Mutating a nanobody against a fructose-specific PTS IIB component

Target, the PTS system fructose-specific IIB component from Bacillota: MKILAVTSCPAGVAHTFMAAEAIEKAAKNAGVAIKVETQGALGIENRIGPDDIKGAAAVVLTNDIPIRERERFNSLKIFNVSSTAMIKSAPKIIEAIEEKI

Starting nanobody: QVQLQESGGGLVQAGGSLRLSCAASGSISSIVYSGWYRQAPGKEREFVAAIRRSGSTNYADSVKGRFTISRDNAKNTVYLQMNSLKPEDTAVYYCAVVLAESEDDAYWGQGTQVTVSS

Here is the predicted structure of the unmutated complex.
């Protein structure tokens, strides 16, 4: 199973990368392939493209602020979580996705 | 509070190689992101490569297969190995670092000039 994530955190660029790290680690530990795009003061990095979307079961978006280019994901099941929840509870987020896919 | 020093730039012929270093000093608690950016005259700064604390790397399409980002956590240093250099790689290269406990934007170095002659 492959999933996607996009992180963008208003608290600062550090939280954006901490959320990305947390969900990457949780996915790896669960045997779930993941690609994480970050959006912040450094711009969009590790951008999710059309080929990534075709192979993905779902996308997890931080919802503290609107992520850019959200329409790319209209064909996927979307899970919205706060950046704090992603940092603190990434394993539970991965489990919940696995149960609903 | 954090100081970044780039080194390793210079003049090189097309097809050649350079290795850039960015050493971080000061109050360095935990680095979650290190990246390289470049700016050519008259152009905007552009992304080159990044490495996250997890070890994940990311590259601009224009440098994939030619450039490799790496780090030495013991020295708080990030590297950019640049192979198969082209004249279009000519730019001032900047490193950027994000700390886990910072609510500020990234810390930036002063830049190092890379010039690739044909």
């Amino acid at each position: 199973m492959k999933i996607l994530a996009v992180t963008s955190c208003p608290a600062g660029v550090a939280h954006t990368f901490m959320a990305a790290e947390a969900i990457e680690k949780a996915a790896k530990n669960a045997g779930v392939a993941i690609k994480v795009e970050t959006q912040g003061a450094l711009g969009i990095e590790n951008r999710i493209g059309p080929d990534d979307i075709k192979g993905a079961a779902a996308v997890v978006l931080t919802n503290d602020i609107p992520i850019r280019e959200r329409e790319r994901f209209n064909s996927l099941k979307i899970f919205n979580v706060s950046s704090t929840a992603m940092i603190k509870s990434a394993p539970k987020i991965i489990e919940a996705i696995e149960e609903k896919i | 509070q954090v100081q970044l020093q780039e080194s390793g730039g210079g003049l090189v012929q097309a097809g050649g190689s350079l290795r850039l270093s960015c050493a971080a000093s000061g109050s360095i608690s935990s680095i979650v992101y290190s990246g390289w950016y470049r700016q050519a005259p008259g152009k905007e700064r552009e992304f080159v490569a990044a490495i996250r604390r997890s070890g994940s790397t990311n590259y601009a399409d224009s440098v994939k297969g030619r450039f490799t980002i790496s780090r030495d956590n013991a020295k708080n240093t990030v590297y950019l190995q640049m192979n198969s250099l082209k004249p279009e790689d000519t730019a001032v290269y900047y490193c950027a670092v994000v700390l886990a406990e910072s609510e500020d934007d990234a810390y930036w170095g002063q830049g190092t000039q890379v010039t690739v002659s044909s």

The target's site includes helical residues Val13, Ala14, Phe17, Met18, Ala20, Glu21 and Glu24, a strand from Val36 to Thr38, and loop residues Leu42, Glu45 and Asn46. Numbering is sequential along each chain, not by an antibody scheme. All structures and changes in binding here are computed, not measured. Mutations are in the binder, and each mutant is built on and compared with the working design, initially the starting nanobody.

Mutant: Y33D+S54T. Predicted verdict: strongly destabilizing for binding. In CDR1, Tyr33 lies against the target's Phe17, Leu42 and Glu45 and hydrogen-bonds to the last; in CDR2, Ser54 hydrogen-bonds to target Glu24. The mutant has no reliable placement. A short, negative aspartate near Glu45 is a plausible cause, though threonine may contribute.

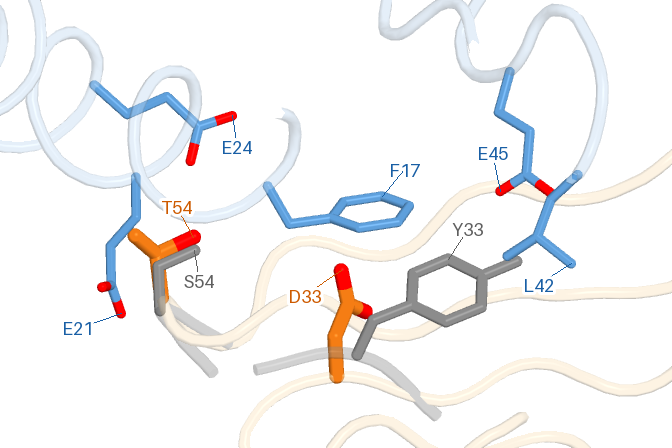
Y33D+S54T laid onto the earlier pose near target Phe17, Glu24, Leu42 and Glu45, with old side chains gray, new ones orange and target residues blue. Throughout, dashed lines are the polar contacts of just the one model drawn; only those that persist from model to model count as bonds in the text.

The R52G+S56T mutant is predicted to be far less able to bind. Arg52 in CDR2 forms a salt bridge with target Glu24 and a hydrogen bond to the backbone of target Val36, while Ser56 only grazes Glu24. No clear binding mode emerges. Glycine can replace neither arginine interaction, making it the likelier culprit.

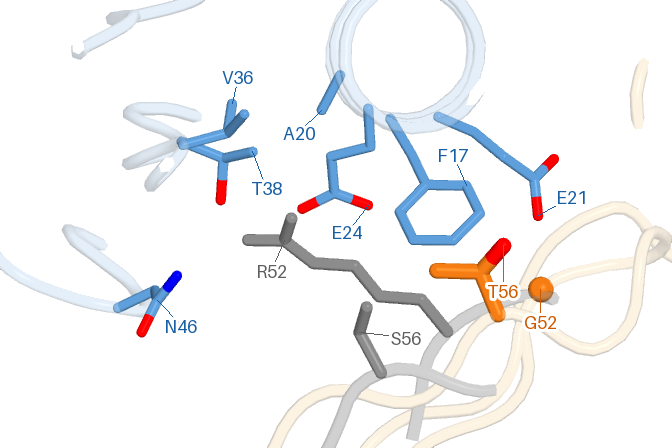
R52G+S56T near target Glu24 and Val36.

With V32T+S54F installed, the nanobody is expected to be a much inferior binder, and its position becomes uncertain. Threonine adds a hydroxyl where Val32 of CDR1 meets the target's hydrophobic Phe17 and Met18. Phenylalanine cannot supply Ser54's hydrogen bond to target Glu24. Either could be costly.

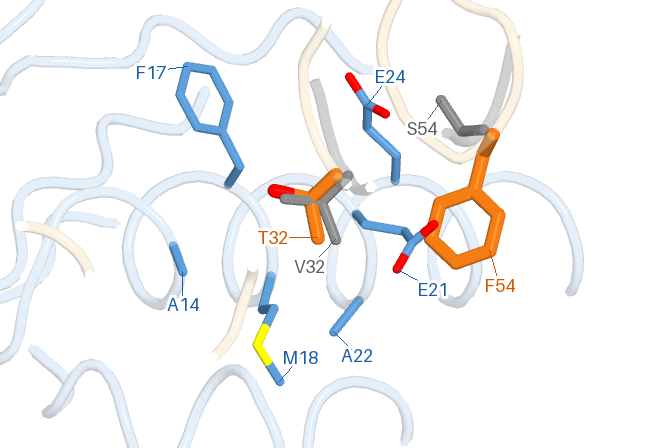
V32T+S54F laid onto the earlier pose near target Phe17, Met18 and Glu24.

Of the working design and A100I+D105Y, the better predicted binder is the working design. Both positions are at the interface's edge in CDR3: Ala100 brushes target Ala14 and Met18, and Asp105 brushes target Val13 and Ala41. The larger residues yield no dependable complex, which such faint contacts do little to explain.

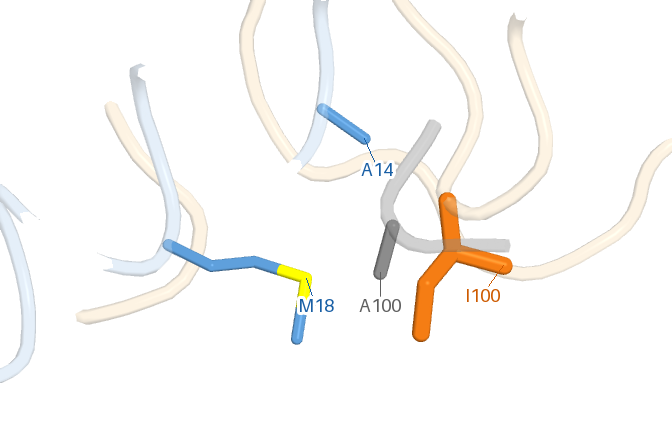
A100I near target Ala14 and Met18.

Mutant: R53H+S54K. Predicted verdict: destabilizing for binding. Arg53 in CDR2 rests against target Glu21 and forms a salt bridge with it, while Ser54 bonds to target Glu24. The mutant cannot be placed with confidence. Histidine is shorter and mostly uncharged, and adding lysine next door evidently does not rescue the pair.

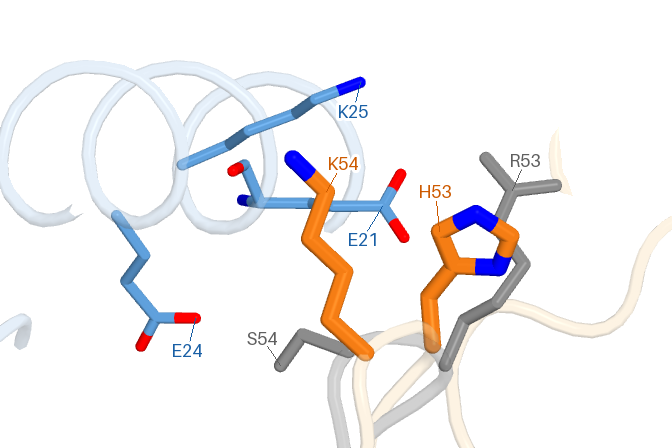
R53H+S54K laid onto the earlier pose near target Glu21, Glu24 and Lys25.

R52V+S56H is expected to leave the nanobody far less able to bind, with no settled orientation. Valine lacks the charge and reach that link Arg52 to target Glu24 and Val36. Suspicion again falls on position 52, although histidine also adds bulk at the peripheral Ser56.

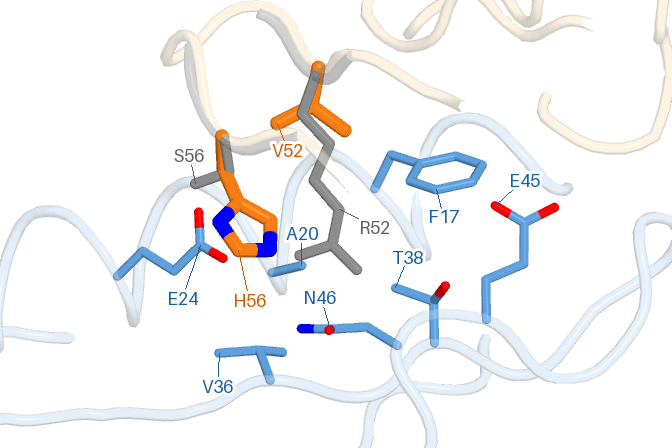
R52V+S56H laid onto the earlier pose near target Glu24 and Val36.

With L99M installed, the nanobody is predicted to be a roughly equivalent binder. Leucine and methionine at this CDR3 position both just skim target Ala14, so the interface probably gains little from either. The working design keeps leucine.

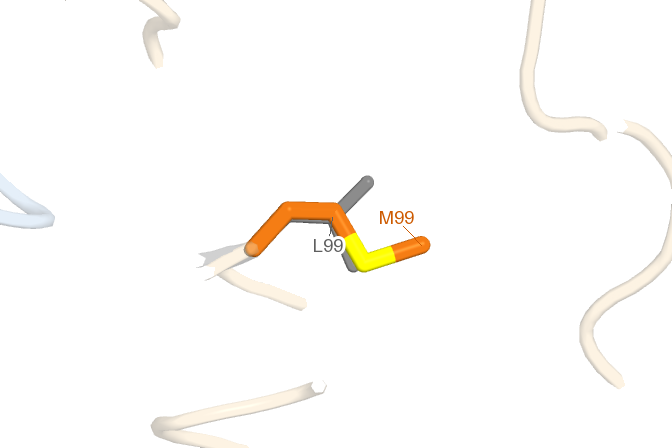
L99M, with no target residue close enough to be drawn.

Between the working design and Y33V, the prediction heavily favors the working design. No trustworthy complex is found for the mutant. Valine is hydrophobic but probably too short to reach across target Phe17, Leu42 and Glu45 as Tyr33 does, and it offers the glutamate no polar partner.

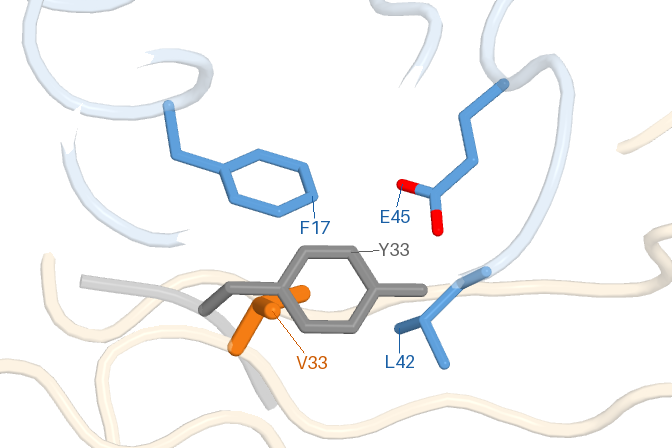
Y33V near target Phe17, Leu42 and Glu45.

Mutant: V98N. Predicted verdict: strongly destabilizing for binding. Val98 in CDR3 nestles among target Val13, Ala14 and Phe17. With asparagine the binding mode is unresolved, presumably because these nonpolar side chains cannot satisfy an amide's hydrogen bonds.

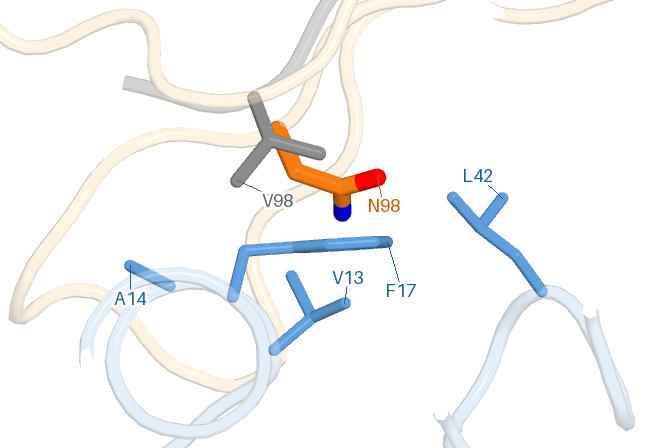
V98N laid onto the earlier pose near target Val13, Ala14 and Phe17.

The Y33F+L99N mutant is predicted to be better able to bind. Phe33 keeps the contacts with target Phe17, Leu42 and Glu45 but gives up the hydrogen bond, and Asn99 is as marginal to target Ala14 as leucine was. Glu45 also loses its bond to the binder's framework Tyr37, yet gains a salt bridge from Arg52 and a hydrogen bond from Asn58. Binder Ala100 now rests against target Met18. This rearrangement may explain the gain, though neither mutation can be credited alone. Both enter the working design.

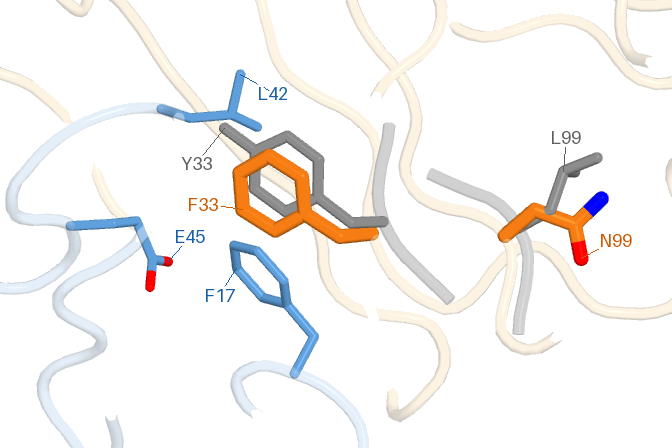
Y33F+L99N near target Phe17, Leu42 and Glu45.

With R52L installed, the nanobody is expected to be a far inferior binder, and it has no convincing placement. Arg52 now bridges target Glu24 and Glu45 while bonding to the Val36 backbone, and leucine can do none of this. This single mutation supports the earlier suspicion that the arginine is crucial.

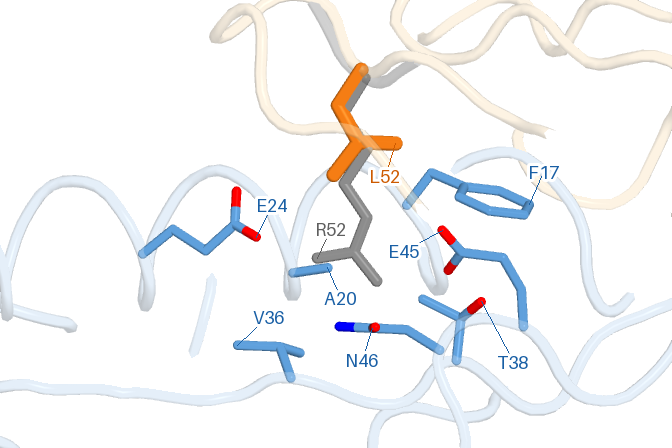
R52L laid onto the earlier pose near target Glu24, Val36 and Glu45.

Of the working design and V98F, the working design is by far the better predicted binder. Val98 sits against target Val13 and Phe17, while the mutant's contacts cannot be assigned reliably. The ring is probably too bulky. Together with V98N, this suggests a need for something both small and nonpolar.

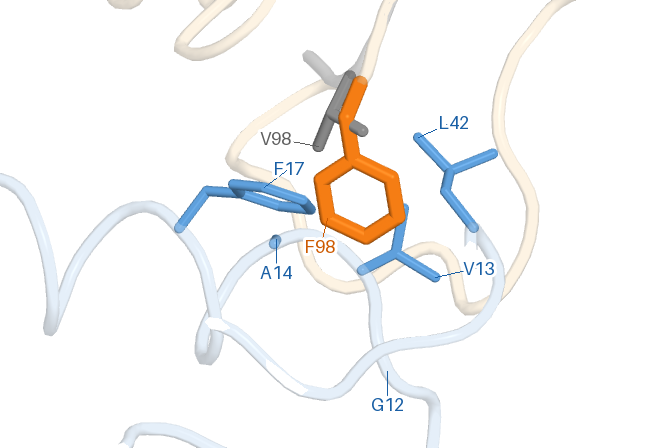
V98F laid onto the earlier pose near target Val13, Ala14 and Phe17.

Mutant: R53L+D105N. Predicted verdict: strongly destabilizing for binding. The complex is poorly defined. Leucine cannot keep Arg53's salt bridge to target Glu21, which seems more consequential than altering Asp105, a residue only just within reach of target Val13.

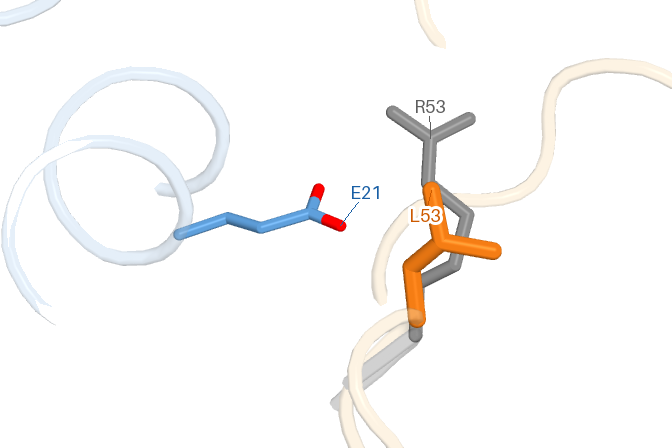
R53L near target Glu21.

N99F+A100W is predicted to leave the nanobody much less able to bind. Asn99 skims target Ala14, and Ala100 fits against target Met18. With two large rings here, no credible arrangement emerges; they may crowd the helix or reshape CDR3.

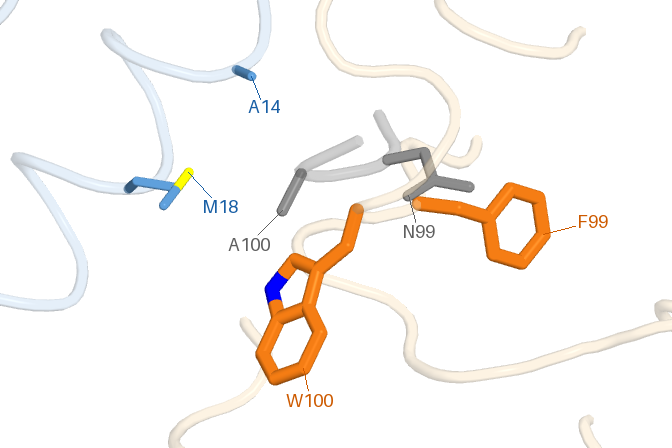
N99F+A100W near target Ala14 and Met18.

With V32I+A106V installed, the nanobody is expected to be a superior binder. Val32 contacts only target Phe17 in the working design, whereas Ile32 also reaches Met18 and Glu21. In CDR3, Val106 keeps alanine's contact with target Leu42 and adds Val13. Both modest enlargements plausibly fill space along a hydrophobic surface, though their shares are unknown. Both are carried forward.

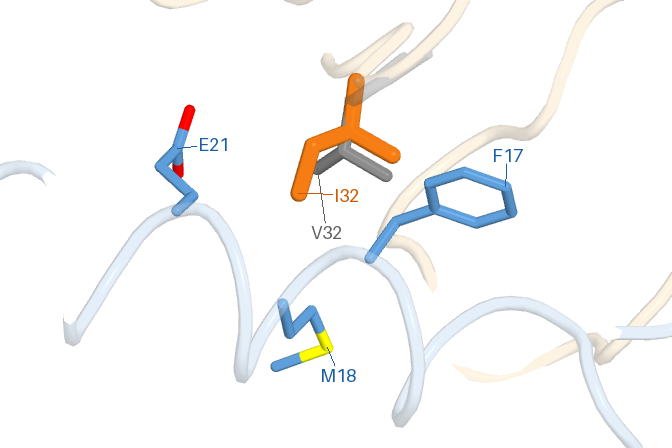
V32I near target Phe17, Met18 and Glu21.

Between the working design and S56I, the better predicted binder is the working design. Isoleucine presses against target Glu24, which serine only grazes, but binder Ser54 loses its hydrogen bond to Glu24 and binder Asn58 loses its packing against target Glu45. Nonpolar contact with a carboxylate seems a poor trade for these.

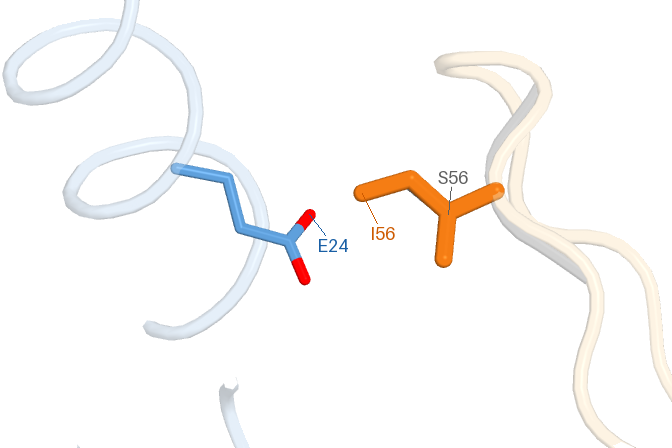
S56I near target Glu24.

Mutant: R53P+D105E. Predicted verdict: strongly destabilizing for binding. Pro53 touches target Glu21 without arginine's salt bridge, and Glu105, like aspartate, hardly reaches target Val13. Binder Ser54 gains a backbone hydrogen bond to Glu21. However, Ile32 loses contact with Glu21, Arg52 loses its bond to target Val36, and Asn58 loses its bond to target Glu45. Proline probably both removes a useful charge and distorts CDR2, though it is not tested alone.

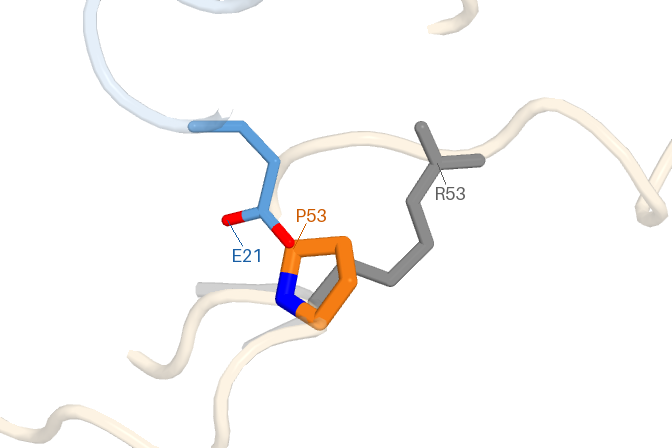
R53P near target Glu21.

The F33K mutant is predicted to be better able to bind. Lysine gives up the ring's contact with target Leu42 but stays against Phe17 and forms a salt bridge with Glu45. That glutamate regains its hydrogen bond from binder Tyr37 while losing its contacts with Arg52 and Asn58, and binder Val98 regains contact with target Ala14. Lysine seems to suit this mixed surface, with a hydrocarbon stem for the aromatic ring and a positive tip for the acid. The mutation is kept.

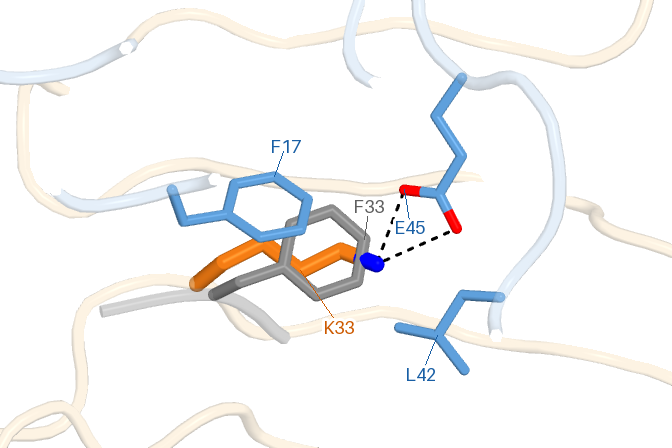
F33K near target Phe17, Leu42 and Glu45.

The best design overall carries V32I+Y33K+L99N+A106V. It has a confidently modelled interface and is predicted to bind far better than the starting nanobody.

Final sequence: QVQLQESGGGLVQAGGSLRLSCAASGSISSIIKSGWYRQAPGKEREFVAAIRRSGSTNYADSVKGRFTISRDNAKNTVYLQMNSLKPEDTAVYYCAVVNAESEDDVYWGQGTQVTVSS

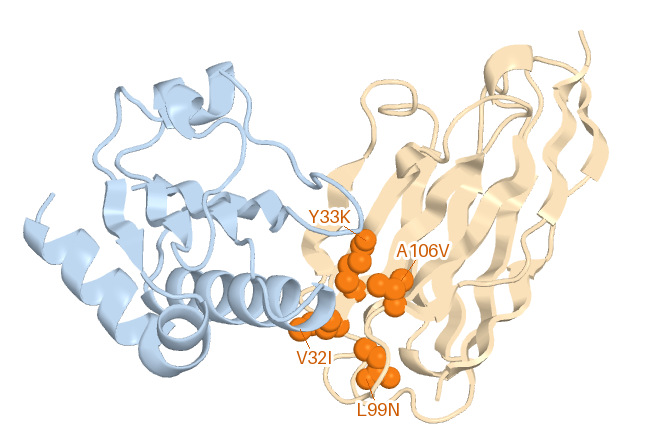
The final complex, with the target pale blue, the binder pale orange and side chains that differ from the start as orange spheres.

The predictions favor a binder that covers this target's hydrophobic patch and meets its glutamates with positive charges. On the polar side, binder Arg52 pairs with target Glu24 and the Val36 backbone, Arg53 with Glu21, and Lys33 with Glu45. Hydrogen bonds from binder Ser54 to Glu24, Tyr37 to Glu45 and Asn58 to the Asn46 backbone support them. Position 33 appears to need enough length to reach both Phe17 and Glu45: tyrosine and phenylalanine serve, and lysine does best.

On the hydrophobic side, the predictions favor compact aliphatic side chains: binder Ile32 against target Phe17 and Met18, Val98 against Val13, Ala14 and Phe17, and Val106 against Val13 and Leu42. The binder's framework adds Trp108 against Leu42 and Phe47 against Glu45, while position 99 appears tolerant. The predictions argue against replacing Arg52, shortening residue 33, putting a polar or bulky residue at 98, or placing isoleucine at 56. Losing Arg53 or Ser54 and enlarging Ala100 also look unfavorable, though that evidence comes only from double mutants.